# Nanobody variants against adenosine 5'-phosphosulfate reductase

A loop phenylalanine, next to a helix rich in charged and polar side chains, is the most distinctive residue of the site considered here on adenosine 5'-phosphosulfate reductase. The binder is a nanobody (VHH) of 115 residues. Nothing here is measured: every structure and outcome is a prediction.

Target sequence: MTAALVRAAGDLAEAMAGLDLRGRIRLVEDRIPGRLVFTTSLGIEDQALTHALALNKGRTEIVTLDTGRLYPETYDVWTETEAAYGIRIRAYAPERVAEEEFVAREGINGFRHSVAARQACCGFRKVEPLGRALTGAAAWFTGLRAGQSANRADTPLAEADEGRGLIKVNPLADWSRADVDRFVRENFIPYNALHDRGFPSIGCAPCTRAVKVGEDERAGRWWWEQESKKECGLHLHRPEGDVAPGQEAAAFEEPASAATSREHRKELV

Starting binder sequence: QLQLVESGGGLVQAGGSMRLSCAASRNIINYAMGWHRQAPGKQRELVAKISPGGPYYADSVKGRFTISRDNTKNTVYLQMNSLKVEDTAVYYCAARHLRSPQFYWGQGTQVTVSS

Predicted structure:
């Protein structure tokens, strides 16, 4: 199972490399039976994916993690996206007990107290709901790009997620931010209005700020933490439970000839 | 289908002004409308867009260009002031229906800004 999964992911990544966005998605949908899930953050990368998915009229489910702490502009683009494409984006939200217990223990903005508290906040708001969204999934689409941050530099087009028993597919992995911007602009794809106001990356409102000229794409994410910690743990290539500040430019914390599938594995447990 | 016809392009001196028009073949009230440009050797880029949420402008033109629409004439305008040599490009009218991914292009009109 694991070796077959790794081989399949490698083969897929190789085949995807020469295709455009719609082609990449169609290839995946043709080759992988079972449930396919795209978890959108409603960020600009994910809007490109949504457009391509909608034009393909395929069978991939489009879902989102509604943390309860998103910007109003994120909810606005959610509504606009549904209308523009005639789709319904299914929401997964935090369990109410988990949220109530965190707030009681840490306060409403307890994530500011430490990296551990921020990771606990992401845990119940993003990681747990992601697990529910990906139940029984054979493939998981994300809008991750290699160029988004140092933490994401090794993002392949496709890779085995052995911990979840699925193939993680990153159709935009080799796109630059300029590629994304051009695609979105040329096609009049709806996008989060905050992108026009200095927000290249958008997550939960209290954990996101506008960036200054010359700052990296993700400088506005958990800006009070060290860069190496700025992942929420969903996109870790090392499933040993190492949690870093999350990447939300894509979906939220989404889950080797001779080029064999194992060549595309980075770090698995 | 939706047809878009641009007019108003031509030669203009740097610092000058020019107004582009885009006539649509049908009612545009339910469309996002906009202008793209392509300079020699460069990729096509969005210049300005107007949708129910209001106008958007690329940073390179903000404060100098103004997009407007007249739904009764099915026409979109791009008023270009304080023109620079760098604004030289083919300008394309573009449209997308608010409830469809279908995208439409005009044929383009040349704008040349001389020093």

Numbering runs sequentially along each chain and follows no antibody scheme. Each trial edits the template, meaning the best binder so far, and is compared with it.

## Trial 1: Position 96

The binder takes phenylalanine in place of Arg96 in CDR3. The starting design has no reliable placement on the target, so the arginine's contacts are unknown. Here the edit lowers predicted binding, and it is dropped. The variant's placement is also uncertain, leaving the result unexplained.

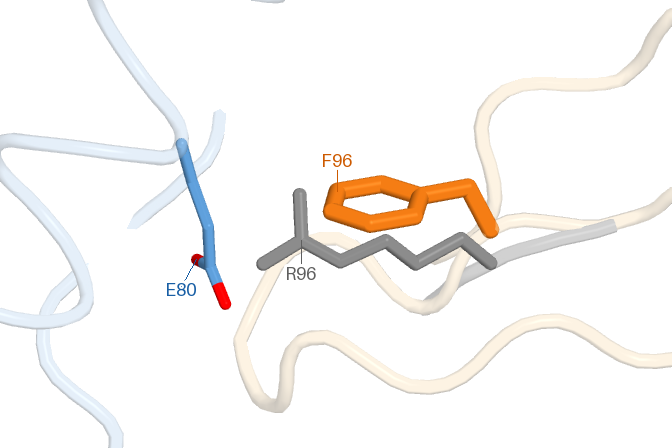
Phenylalanine (orange) in place of Arg96 (gray), with target Glu80 (blue) and the old binder laid onto the new pose. These views use one predicted model apiece and draw its polar contacts as dashes; the text counts only contacts that most of the models share.

## Trial 2: Position 100

The edit is alanine in place of Ser100, a CDR3 residue with no established partners. The mutant should bind the target less avidly than the template, so serine stays. A hydroxyl is lost, but neither model is dependable enough to show why that matters.

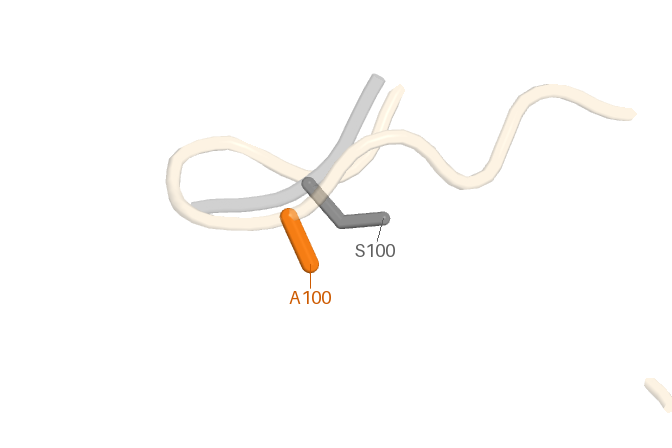
Alanine in place of Ser100, with the old binder laid onto the new pose and no target residue close enough to draw.

## Trial 3: Positions 56 and 99

Glutamate in place of Tyr56 in CDR2 accompanies tryptophan in place of Arg99 in CDR3. Neither original residue has known contacts. The prediction flags this pair as probably looser than the template, and it is set aside. Both edits make the binder's charge more negative, but their effects are not separated and the pose remains unresolved.

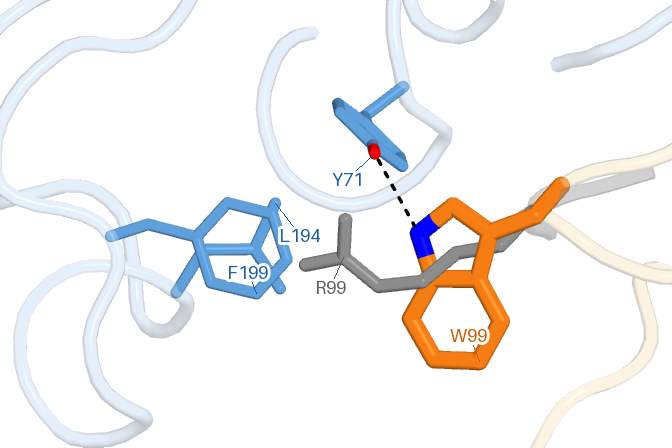
Tryptophan in place of Arg99, with target Tyr71, Leu194 and Phe199 and the old binder laid onto the new pose.

## Trial 4: Position 95

CDR3 receives serine in place of Ala95, whose contacts are undetermined. With this variant, binding is expected to decrease relative to the template, so alanine remains. The position becomes more polar, but no trustworthy pose links that to the loss.

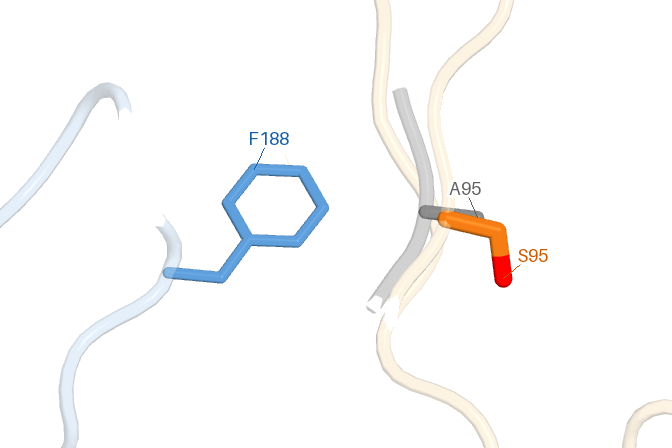
Serine in place of Ala95, with target Phe188.

## Trial 5: Position 98

This trial puts phenylalanine in place of Leu98, another CDR3 residue without assigned contacts. Here the larger, aromatic side chain lowers computed binding and is not kept. The binder still has no clear placement, so the cause is open.

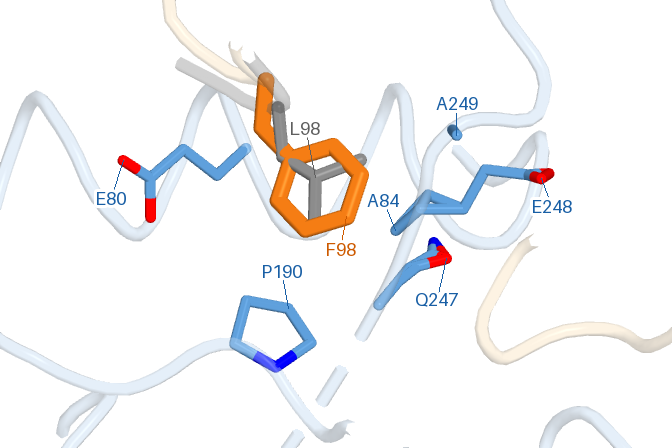
Phenylalanine in place of Leu98, with target residues including Glu80, Ala84 and Pro190 and the old binder laid onto the new pose.

## Trial 6: Position 32

CDR1 receives isoleucine in place of Ala32, which has no known partner. The mutant should bind the target more avidly than the template, and it becomes the new template.

The complex now has a well-defined pose, with binder Ile32 resting against target Phe188. A branched hydrocarbon reaches farther than alanine's methyl group, and it probably gives the aromatic ring a nonpolar surface on which to settle.

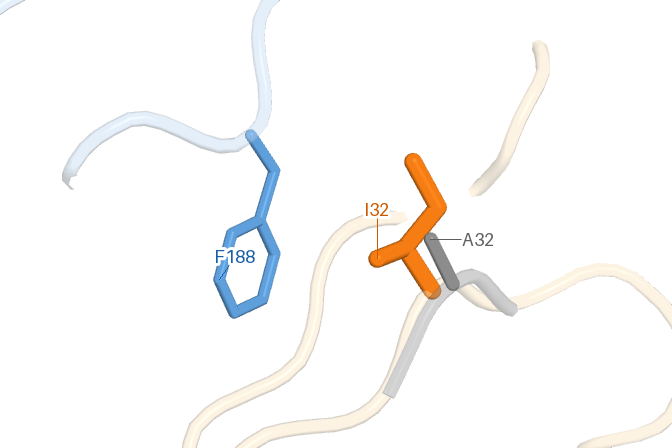
Isoleucine in place of Ala32, with target Phe188.

## Trial 7: Position 99

The edit is serine in place of Arg99, which in the template lies against Ala83 on a target helix. The prediction flags it as probably far looser than the template, and arginine is retained. The variant loses its defined pose. Serine may be too short to cover the helix surface that arginine's long side chain reaches.

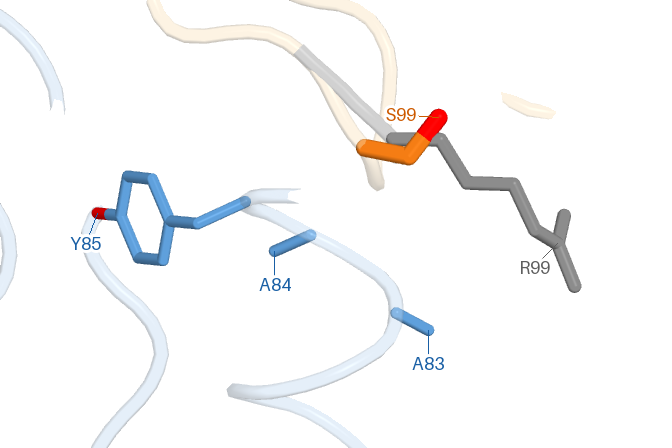
Serine in place of Arg99, laid onto the template's pose, with target Ala83, Ala84 and Tyr85.

## Trial 8: Position 100

The binder takes threonine in place of Ser100, whose backbone forms a hydrogen bond with the backbone of target Ala84. Once this edit is made, binding is expected to fall sharply relative to the template, which stays unchanged.

No reliable pose remains. Threonine's extra methyl may crowd the close approach of the two backbones. Since alanine also fares worse in trial 2, the position may need both a hydroxyl and an unbranched side chain.

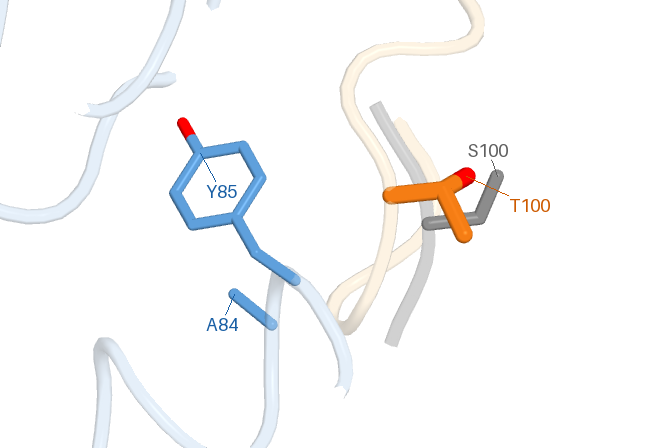
Threonine in place of Ser100, laid onto the template's pose, with target Ala84 and Tyr85.

## Trial 9: Position 33

CDR1 receives tyrosine in place of Met33, which only grazes target Phe188. Here the edit greatly lowers predicted binding and is discarded. The binder can no longer be placed with confidence. So faint a contact hardly explains the loss, though a rigid ring might disturb the binder's own packing beside Ile32.

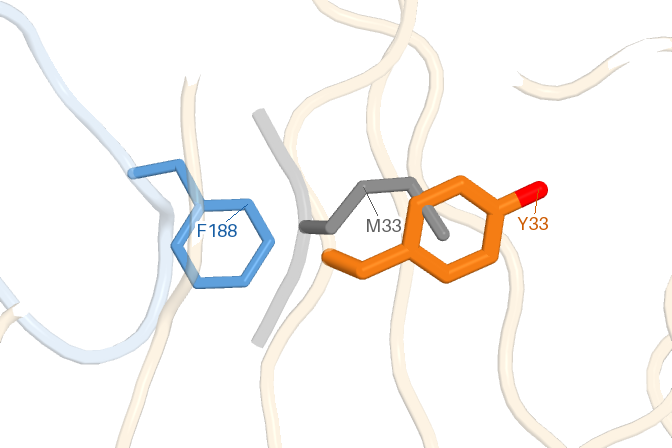
Tyrosine in place of Met33, with target Phe188.

## Trial 10: Position 99

This trial puts isoleucine in place of Arg99, the binder's contact with target Ala83. The mutant should bind the target far less avidly than the template and is not carried forward. Its pose is uncertain. Neither a small polar residue nor a branched hydrophobic one substitutes for arginine, which suggests that its length, flexibility or charge matters.

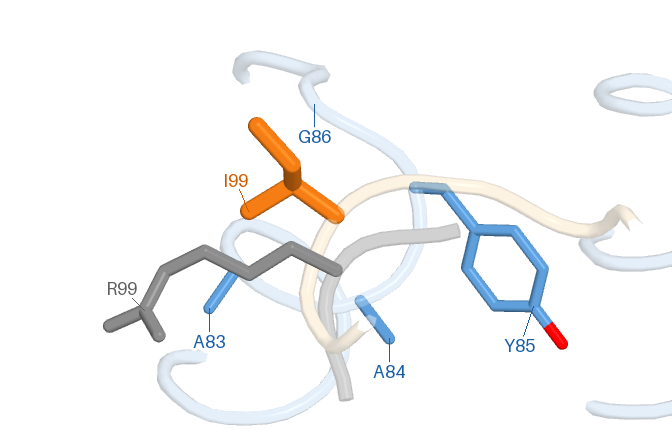
Isoleucine in place of Arg99, with target Ala83, Ala84, Tyr85 and Gly86.

## Trial 11: Position 101

The edit is tyrosine in place of Pro101, a CDR3 residue nestled against target Leu55 and Tyr85. The prediction flags it as probably much looser than the template, so proline stays. The variant has no dependable pose. Proline likely offers a compact nonpolar surface while restraining the loop, whereas tyrosine adds bulk and frees the backbone.

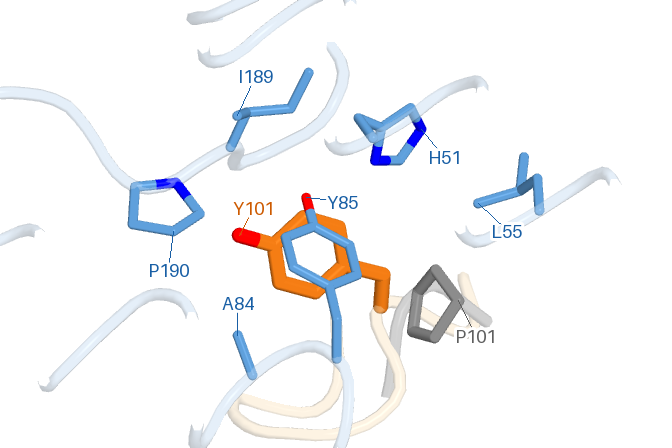
Tyrosine in place of Pro101, laid onto the template's pose, with target residues including His51, Leu55 and Tyr85.

## Trial 12: Positions 56 and 101

Isoleucine in place of Tyr56 is paired with valine in place of Pro101. The tyrosine lies against target Arg185, and the proline against target Leu55 and Tyr85. With both edits, binding is expected to decrease steeply relative to the template, and neither is kept.

The placement becomes unreliable. Isoleucine lacks the aromatic face that suits an arginine partner, and valine approximates proline's size without its backbone constraint. Either change could account for the loss.

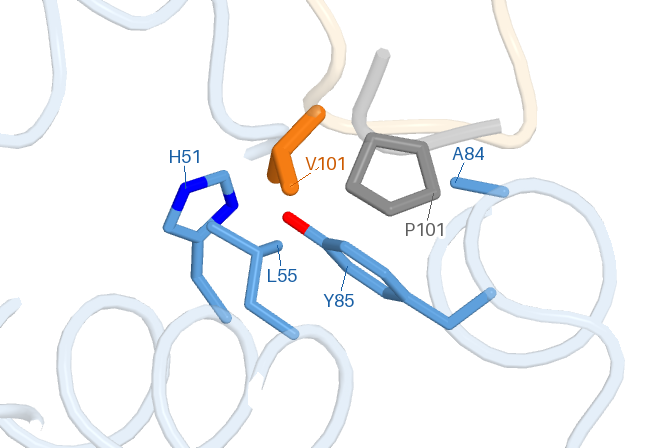
Valine in place of Pro101, laid onto the template's pose, with target His51, Leu55, Ala84 and Tyr85.

## Trial 13: Position 103

CDR3 receives leucine in place of Phe103, which touches target Glu186, Asn187 and Phe188. Here the edit greatly raises predicted binding, and it joins Ile32 in the template.

Binder Leu103 still meets target Asn187 and Phe188 but no longer touches Glu186. The smaller, more flexible side chain may fit the target's ring better while keeping nonpolar bulk away from a carboxylate. Touching more residues need not mean a better fit.

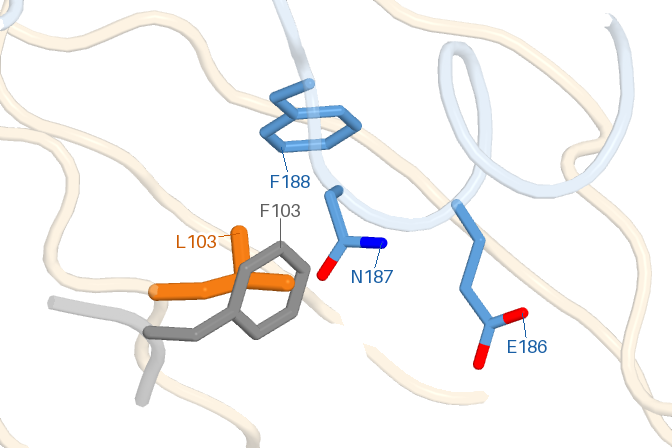
Leucine in place of Phe103, with target Glu186, Asn187 and Phe188.

## Trial 14: Positions 96 and 99

The binder takes asparagine in place of Arg96 and tryptophan in place of Arg99. Arg96 lies against target Phe188 and hydrogen-bonds to its backbone, while Arg99 touches target Ala83. The double mutant should bind the target far less avidly than the template, so both arginines remain.

The pose is no longer well defined. Asparagine can donate a hydrogen bond but may not reach the target backbone, and tryptophan may sit poorly on the helix. The trial does not distinguish these possibilities.

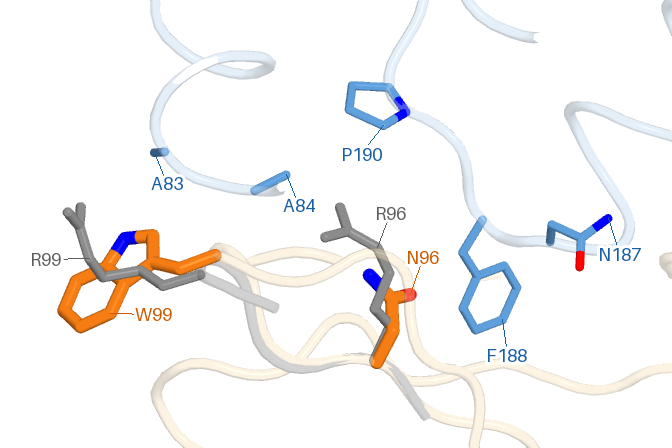
Asparagine in place of Arg96 and tryptophan in place of Arg99, laid onto the template's pose, with target Ala83, Ala84, Asn187, Phe188 and Pro190.

## Trial 15: Positions 49 and 94

Serine in place of Lys49 in CDR2 accompanies leucine in place of Ala94 in CDR3. Both original residues touch target Phe188. The prediction flags the pair as probably tighter than the template, and both edits are carried forward.

Binder Ser49 and Leu94 each keep contact with that ring, while the binder's framework His36 loses it. Leucine may fill space around the ring, and serine may make room while removing a charge from a nonpolar patch. Neither edit is tested alone, so the gain belongs to the pair.

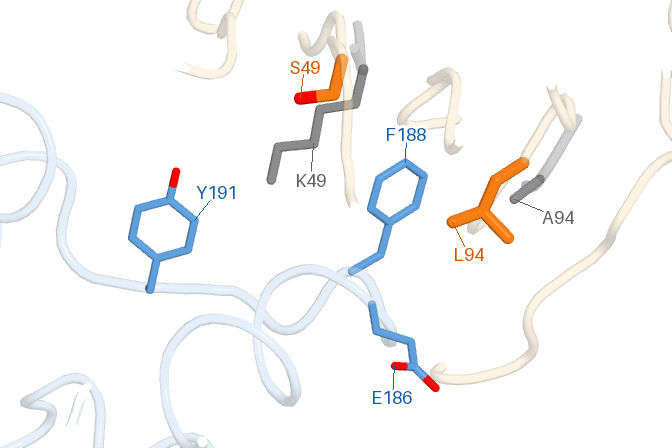
Serine in place of Lys49 and leucine in place of Ala94, with target Glu186, Phe188 and Tyr191.

## Trial 16: Positions 96 and 101

The edits are lysine in place of Arg96 and isoleucine in place of Pro101. The arginine hydrogen-bonds to the backbone of target Phe188 and touches both that residue and Pro190. The proline rests on target Leu55 and Tyr85. Once both edits are made, binding is expected to drop far below that of the template, which is retained.

The variant cannot be placed reliably. Lysine keeps the charge but lacks arginine's flat guanidinium group, and isoleucine keeps nonpolar character but lacks proline's ring. Shape may therefore matter at one or both positions.

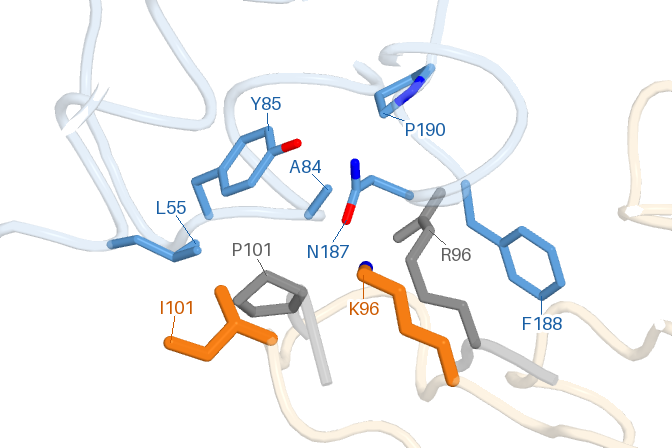
Lysine in place of Arg96 and isoleucine in place of Pro101, with target residues including Leu55, Tyr85, Phe188 and Pro190.

## The best design

The best design overall comes from trial 15. It carries isoleucine in place of Ala32, serine in place of Lys49, leucine in place of Ala94 and leucine in place of Phe103. It is predicted to bind far better than the start, and its interface is modelled with confidence.

Final binder sequence: QLQLVESGGGLVQAGGSMRLSCAASRNIINYIMGWHRQAPGKQRELVASISPGGPYYADSVKGRFTISRDNTKNTVYLQMNSLKVEDTAVYYCLARHLRSPQLYWGQGTQVTVSS

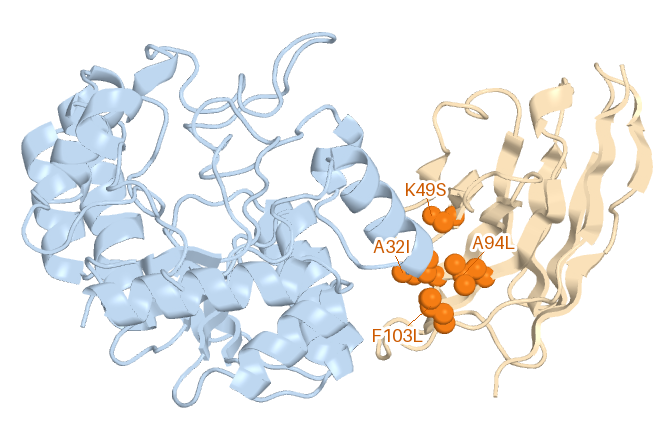
The whole final complex, with the target pale blue, the binder pale orange and the side chains that differ from the start as orange spheres.

## What the target wants from a binder

The predictions favor a largely aliphatic pocket around target Phe188. Binder Ile32, Leu94, Leu103 and framework Leu46 supply the hydrocarbon, with a small Ser49 alongside and Arg96 bonding to the target backbone. Size must suit each position: isoleucine is preferred to the smaller alanine at 32, but leucine to the larger phenylalanine at 103.

At the target's helical patch of Leu55, Ala83, Ala84 and Tyr85, the predictions favor keeping the binder's long Arg99, small polar Ser100 and rigid Pro101. Polar contacts complete the model. Binder Tyr56 hydrogen-bonds to target Arg185 and touches target Asp196, binder Gln43 hydrogen-bonds to target Arg182, and binder His36 meets target Glu186. No trial isolates these polar contacts.

The predictions disfavor aromatic replacements at binder positions 33 and 101 and the tested substitutes for Arg99 and Ser100. Every variant that replaces Arg96 or Tyr56 also fares worse, though mostly alongside another edit. Serine at 95 and phenylalanine at 98 are disfavored too, but only the poorly placed starting design supplies that evidence.